Antibody variants against Cas2

The target is the bacterial CRISPR-associated endoribonuclease Cas2. The surface covered by the binder, an antibody Fv, runs from lysine-rich helices, across strand residues and a loop bearing proline and glutamate, to a loop near the C-terminus. The light chain lies mainly over the helices, and the heavy chain covers the rest.

Target sequence: MFYLVCFDIVDDSSRQKVAKALKGYGTRVQKSVFECPELTEKQFLKLKEKMEGLIDSGEDSVRYYRLCGQCLPQCELSGFGERPQKRNYKVL

Starting design: VH: QVQLVQSGAEVKKPGASVKVSCKAFGYTFTIFYMHWVRQAPGQGLEWVGWIKADSGDTNYAQKFQGRVTMTRDTSISTAYMELSRLRSDDTAVYYCARGRSPQGGYSIWGQGTMVTVSS VL: DIQMTQSPSSVSASVGDRVTIACRASESDDNFLNWYQQRPGKAPQLLIYADDTSQSGVPSRFSGSGSGTDFTLTINSLQPEDFATYYCQQSDESSTTFGGGTKLEIK

All structures and binding effects here are computed, and none is measured by experiment. Numbering is sequential along each chain rather than by an antibody scheme. Binder residues are marked heavy or light, and unmarked residues belong to Cas2.

Round 1 applies heavy R100P to the starting design, and predicted affinity increases. In CDR-H3, the arginine rests against Y25 and P37 and hydrogen-bonds to the backbone of P37 and E38. Proline gives up those bonds, but keeps the packing and a backbone hydrogen bond to T27, and adds packing against E38. Heavy I31 also reaches P37, and heavy S107 gains a hydrogen bond to E38. The rigid ring may hold the loop in a shape that fits this surface. The edit is carried forward.

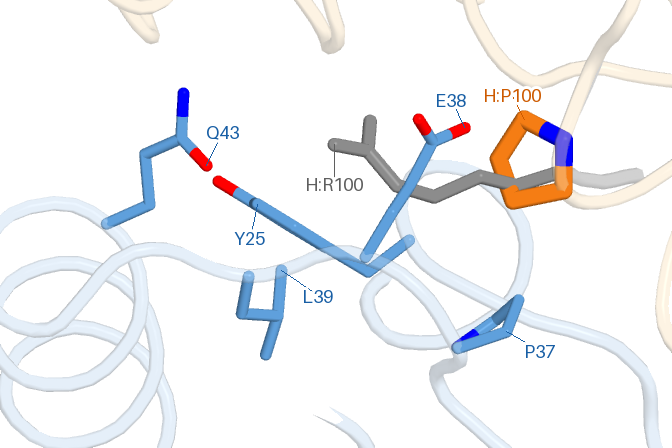
Heavy R100P beside Y25, P37 and E38, with the old side chain gray, the new one orange and target residues blue. These views use one predicted model apiece and draw its polar contacts as dashes; some don't hold up in repeat predictions, and the text doesn't count them.

Round 2 tries heavy F32L + light S28A, which greatly underperforms the best design so far in silico. Heavy F32 in CDR-H1 covers P37 and E38, while light S28 in CDR-L1 only grazes K20. The variant has no reliable pose. Leucine may be a poor substitute for the flat ring, but the two edits cannot be separated.

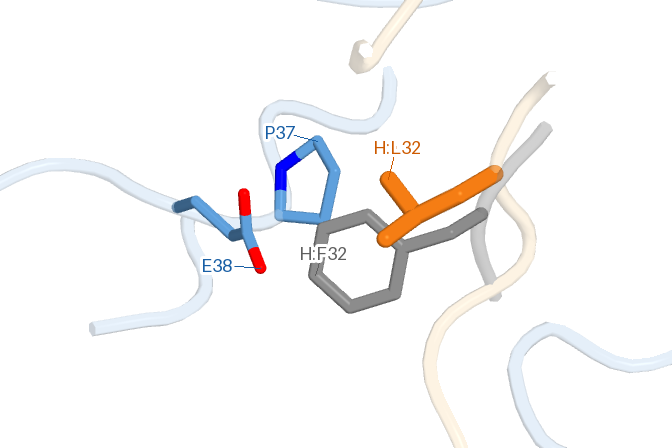
Heavy F32L beside P37 and E38.

Round 3, heavy F32Y + heavy D54N + heavy P100M, has a strongly negative predicted effect. It adds a hydroxyl near P37 and E38, neutralizes the CDR-H2 aspartate against E82, and makes CDR-H3 more flexible. Losing the proline's constraint is a plausible cause, though the new contacts are too uncertain to read.

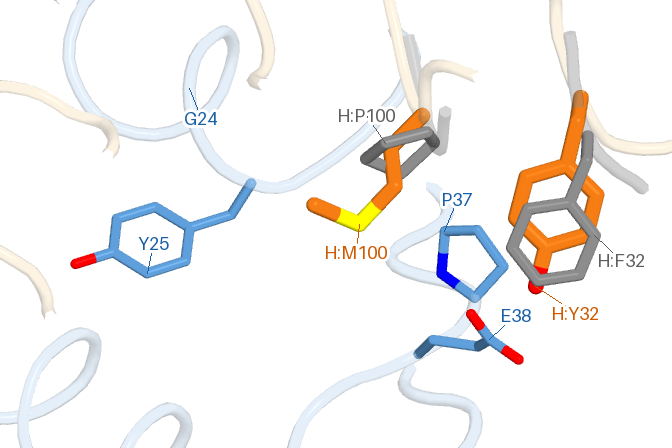
Heavy P100M and heavy F32Y with G24, Y25, P37 and E38.

Round 4 makes heavy S101I + light Y49F, and predicted affinity decreases sharply. Heavy S101 hydrogen-bonds to the K23 backbone and sits against G26. Light Y49, in the framework, lies against Y25 and Q43 and hydrogen-bonds to Q43. Each edit removes a hydroxyl, so lost polar contacts may be responsible, but there is no dependable pose to confirm it.

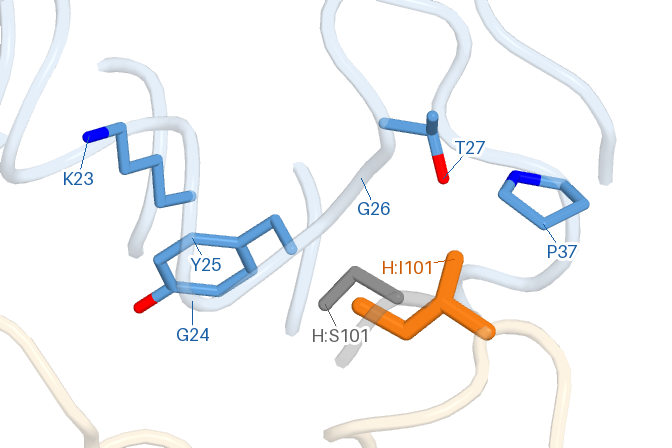
Heavy S101I with the target stretch from K23 to T27.

Round 5 is heavy R98K alone, and it is far inferior by the score. The CDR-H3 arginine forms a salt bridge with E38, and so does the lysine. Heavy P100 loses its packing against E38, while light D30 gains a salt bridge to K20. These changes hardly explain so large a drop. Arginine's broad, planar tip may position E38 in a way that charge alone cannot.

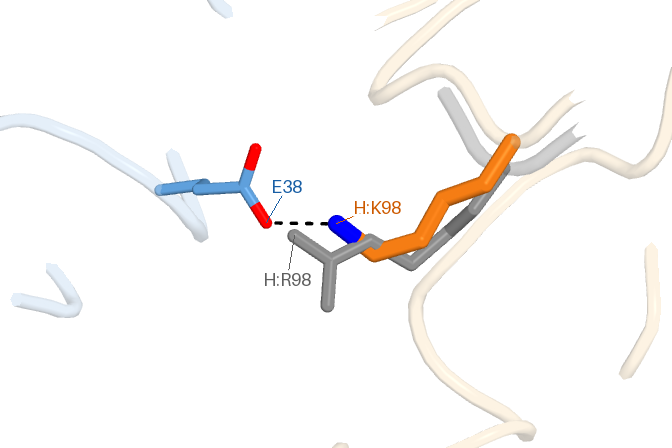
Heavy R98K beside E38.

Round 6, heavy S55K + heavy R98Y + light N31E, is expected to give a much weaker binder. Beforehand, heavy S55 touches E82, heavy R98 pairs with E38, and light N31 brushes K20. The variant cannot be placed with confidence. Its new charges look complementary to E82 and K20, but tyrosine cannot form the E38 salt bridge, which may outweigh them.

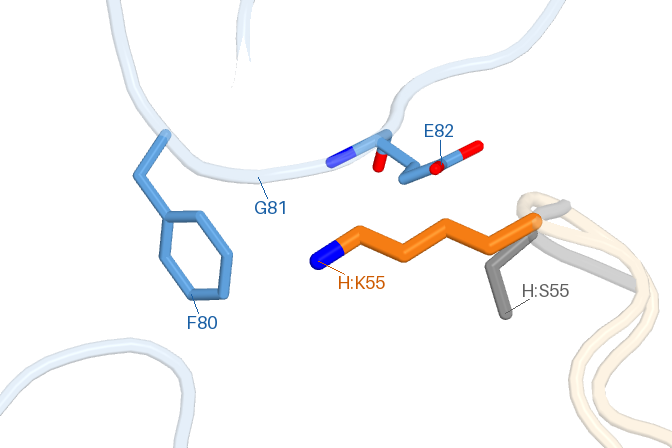
Heavy S55K, laid onto the earlier design's pose, near F80, G81 and E82.

Round 7 introduces heavy D54Q + heavy P100D + heavy P102E, and predicted affinity decreases steeply. Heavy D54 meets E82 and heavy P100 meets Y25, P37 and E38, while heavy P102 has no lasting target contact. No clear pose emerges. Removing two prolines could loosen CDR-H3, and an aspartate beside E38 could be repelled.

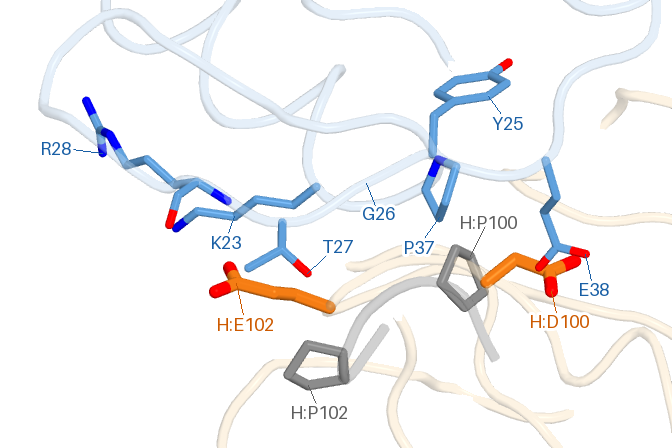
Heavy P100D and heavy P102E, laid onto the earlier design's pose, with K23, Y25, T27, P37 and E38.

Round 8 tests light F32D, which underperforms in silico by a wide margin. This CDR-L1 phenylalanine spreads over K20, A21, K23 and G24, and the aspartate variant has no trustworthy pose. Although two of those neighbours are lysines, the spot seems to favor a broad nonpolar face against the helix over a small, opposite charge.

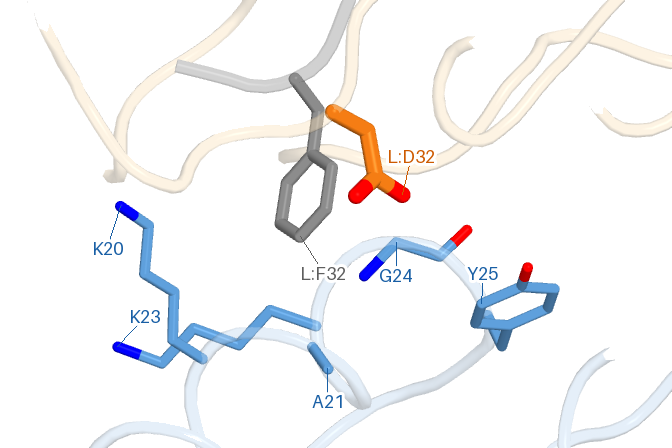
Light F32D, laid onto the earlier design's pose, with K20, A21, K23 and G24.

Round 9 makes heavy S107M, and the predicted effect is strongly negative. The CDR-H3 serine hydrogen-bonds to E38. The variant's placement is uncertain, but methionine lacks the hydroxyl and is bulkier, which suggests that a small polar group suits this position.

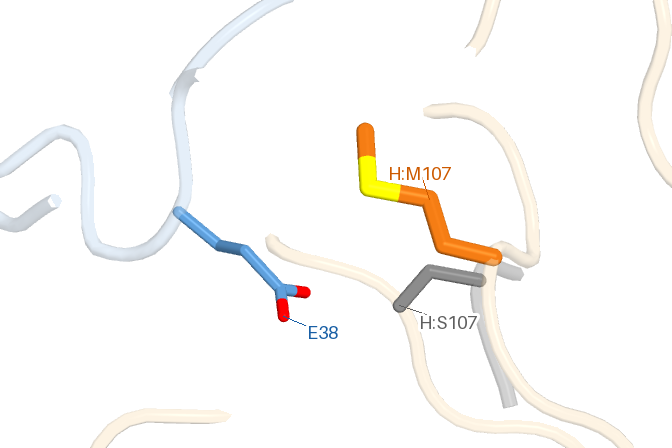
Heavy S107M beside E38.

Round 10 pairs heavy P100K + light F32D, and the result is much inferior by the score. Both rings go, one from Y25, P37 and E38 and the other from the helix around K20, and no convincing pose remains. Light F32D is already damaging alone, so little can be learned about the lysine.

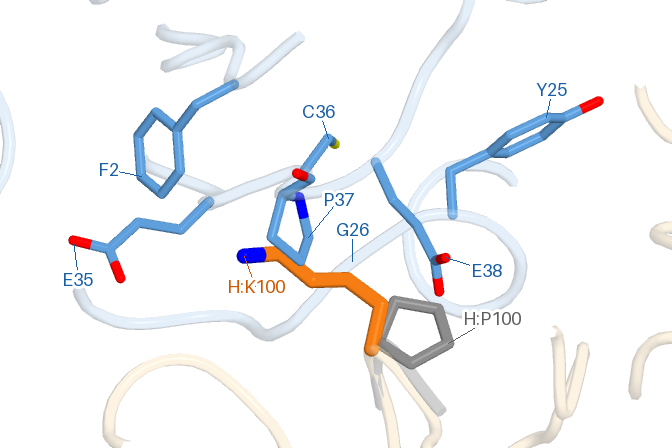
Heavy P100K, laid onto the earlier design's pose, with Y25, E35, P37 and E38.

Round 11 tries heavy F32Y + heavy S55G + light D30I, and a far weaker binder is expected. Tyrosine keeps the packing against P37 and E38, but glycine loses the contact with E82. Light D30, which forms a salt bridge with K23 in the best design so far, becomes an isoleucine that merely skims K20. Those losses are likely contributors, though a cost from the tyrosine cannot be excluded.

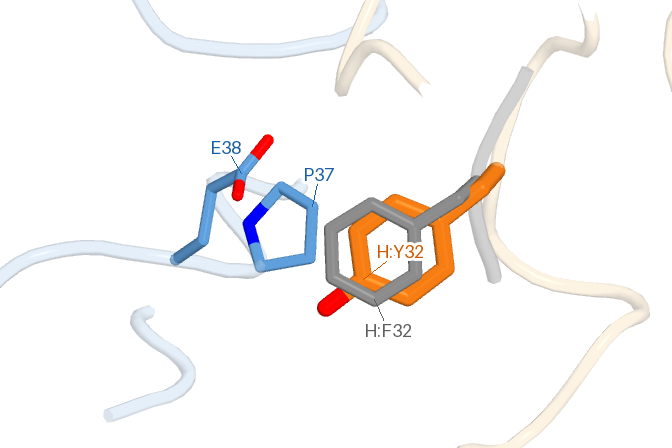
Heavy F32Y beside P37 and E38.

Round 12, heavy I31L + heavy D54R, outperforms the best design so far in silico. In CDR-H1, leucine keeps F2 and P37 and trades L72 for P84. In CDR-H2, where aspartate only leans on E82, arginine forms a salt bridge with E35, hydrogen-bonds to the backbone of E82 and R83, and lies along E82, R83 and P84. Heavy T28 also gains contact with Q85. A long, positive side chain plausibly suits this acidic patch, although neither edit is tested alone. Both are carried forward.

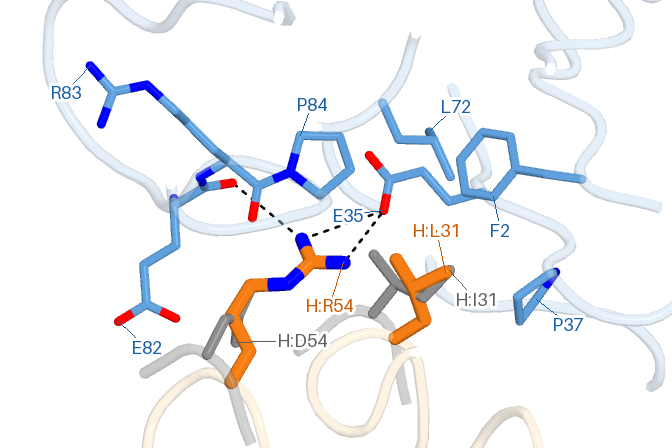
Heavy I31L and heavy D54R with F2, E35, P37, L72 and E82 to P84.

Round 13 makes heavy T28I + heavy S55N + light D29E, and the predicted effect is positive. The CDR-H1 isoleucine keeps Q85 and adds nonpolar contact with L72, and heavy T30 gains a hydrogen bond to the P84 backbone. Heavy N55 rests on E82 without the earlier backbone hydrogen bond, and light E29 hardly reaches K20, losing a backbone hydrogen bond too. The CDR-H1 gains may outweigh these losses, but the outcome belongs to the set. All three edits are kept.

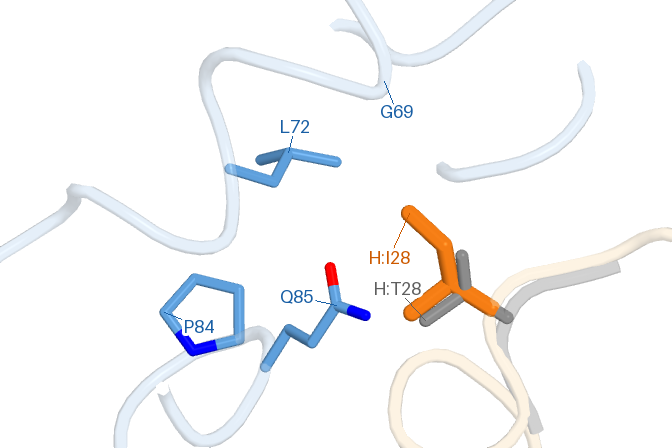
Heavy T28I with G69, L72, P84 and Q85.

Round 14 tests heavy L31W + light S56N, and predicted affinity decreases greatly. Tryptophan holds F2 and P37 but meets L72 instead of P84, and heavy T30 loses its bond to P84. In CDR-L2, asparagine settles against T40, which serine only brushes, and light E93 gains a salt bridge to K23. The bulky indole may push CDR-H1 away from P84, at a cost the light-chain contacts do not repay.

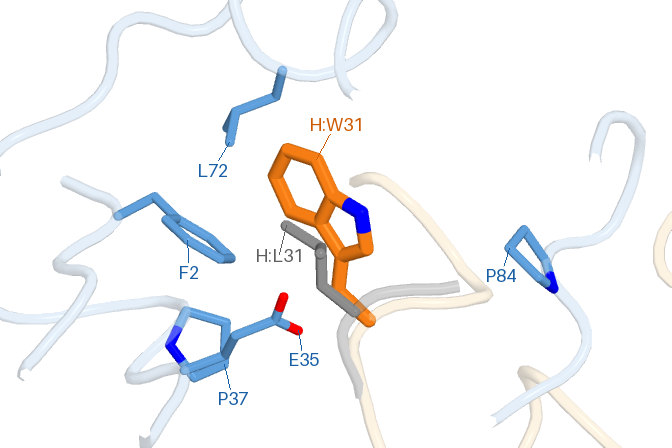
Heavy L31W with F2, P37, L72 and P84.

Round 15, heavy Y33F + heavy P100G + light Y49E, is far inferior by the score. The pose shifts. The ring at heavy 33 moves from T27 to G26, glycine replaces the proline's contacts with a backbone hydrogen bond to E38, and light 49 leaves Y25 and Q43 for T40. Other contacts form at V29, Y25 and G24, but heavy T30, heavy L31 and heavy R54 lose their hold on P84, P37 and E82, respectively. Removing two rings from around Y25 may let the antibody slide.

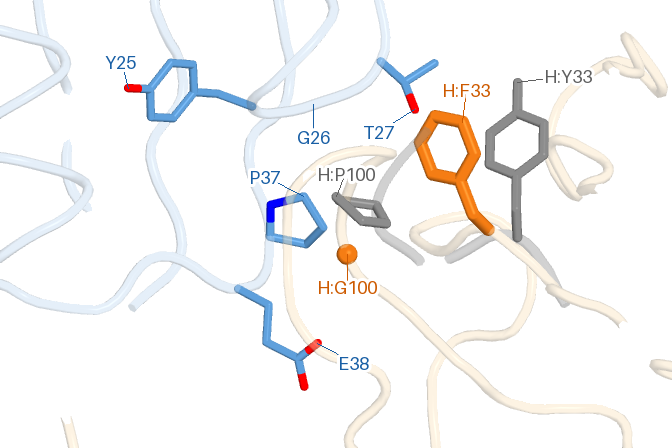
Heavy P100G and heavy Y33F with Y25, G26, T27, P37 and E38.

Round 16 makes heavy F32W + heavy S107I, which underperforms heavily in silico. Tryptophan still covers P37 and E38, but isoleucine loses the serine's hydrogen bond to E38 and finds no stable contact. The heavy P100 packing against E38 also goes, as do the hydrogen bonds from heavy T30 to P84 and light Y49 to Q43. Together with round 9, this suggests that the serine matters, though tryptophan's bulk may contribute.

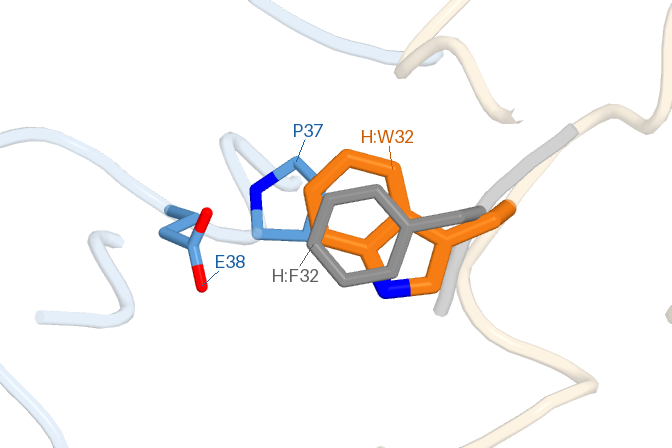
Heavy F32W beside P37 and E38.

The best design overall is that of round 13, carrying heavy T28I + heavy I31L + heavy D54R + heavy S55N + heavy R100P + light D29E. It is expected to be a much stronger binder than the starting design, and its interface is modelled with confidence.

Final design: VH: QVQLVQSGAEVKKPGASVKVSCKAFGYIFTLFYMHWVRQAPGQGLEWVGWIKARNGDTNYAQKFQGRVTMTRDTSISTAYMELSRLRSDDTAVYYCARGPSPQGGYSIWGQGTMVTVSS VL: DIQMTQSPSSVSASVGDRVTIACRASESEDNFLNWYQQRPGKAPQLLIYADDTSQSGVPSRFSGSGSGTDFTLTINSLQPEDFATYYCQQSDESSTTFGGGTKLEIK

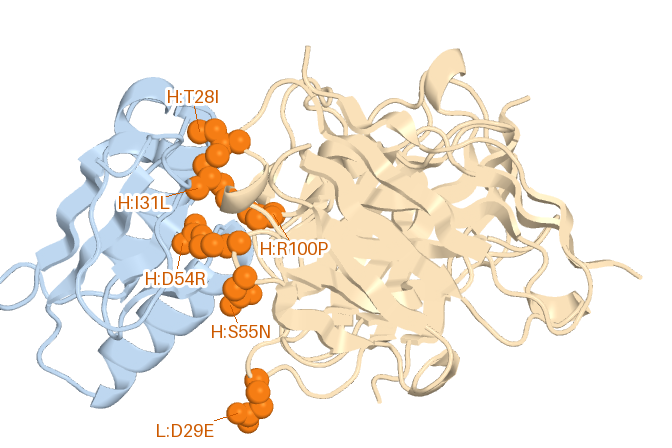
The whole final complex, with Cas2 pale blue, the binder pale orange and side chains that differ from the start as orange spheres.

The predictions favor a binder that closely surrounds P37 and E38, with proline at heavy 100, arginine at heavy 98, serine at heavy 107 and phenylalanine at heavy 32. The first three are supported by single edits, as is phenylalanine at light 32, against the helix from K20 to G24. Combined edits favor arginine at heavy 54, toward E35 and E82, and medium-sized aliphatic residues at heavy 28 and heavy 31, near L72, F2 and P84. More tentatively, they support keeping the hydroxyls of heavy S101 and light Y49, and an acid at light 30 opposite K23.

The predictions disfavor lysine in place of arginine at heavy 98, larger nonpolar side chains at heavy 107, and aspartate in place of the ring at light 32. Combinations that remove heavy P100, replace heavy F32 or put tryptophan at heavy 31 also fare poorly. On this surface, a complementary charge appears to help only when the side chain's shape also fits and the surrounding packing is preserved.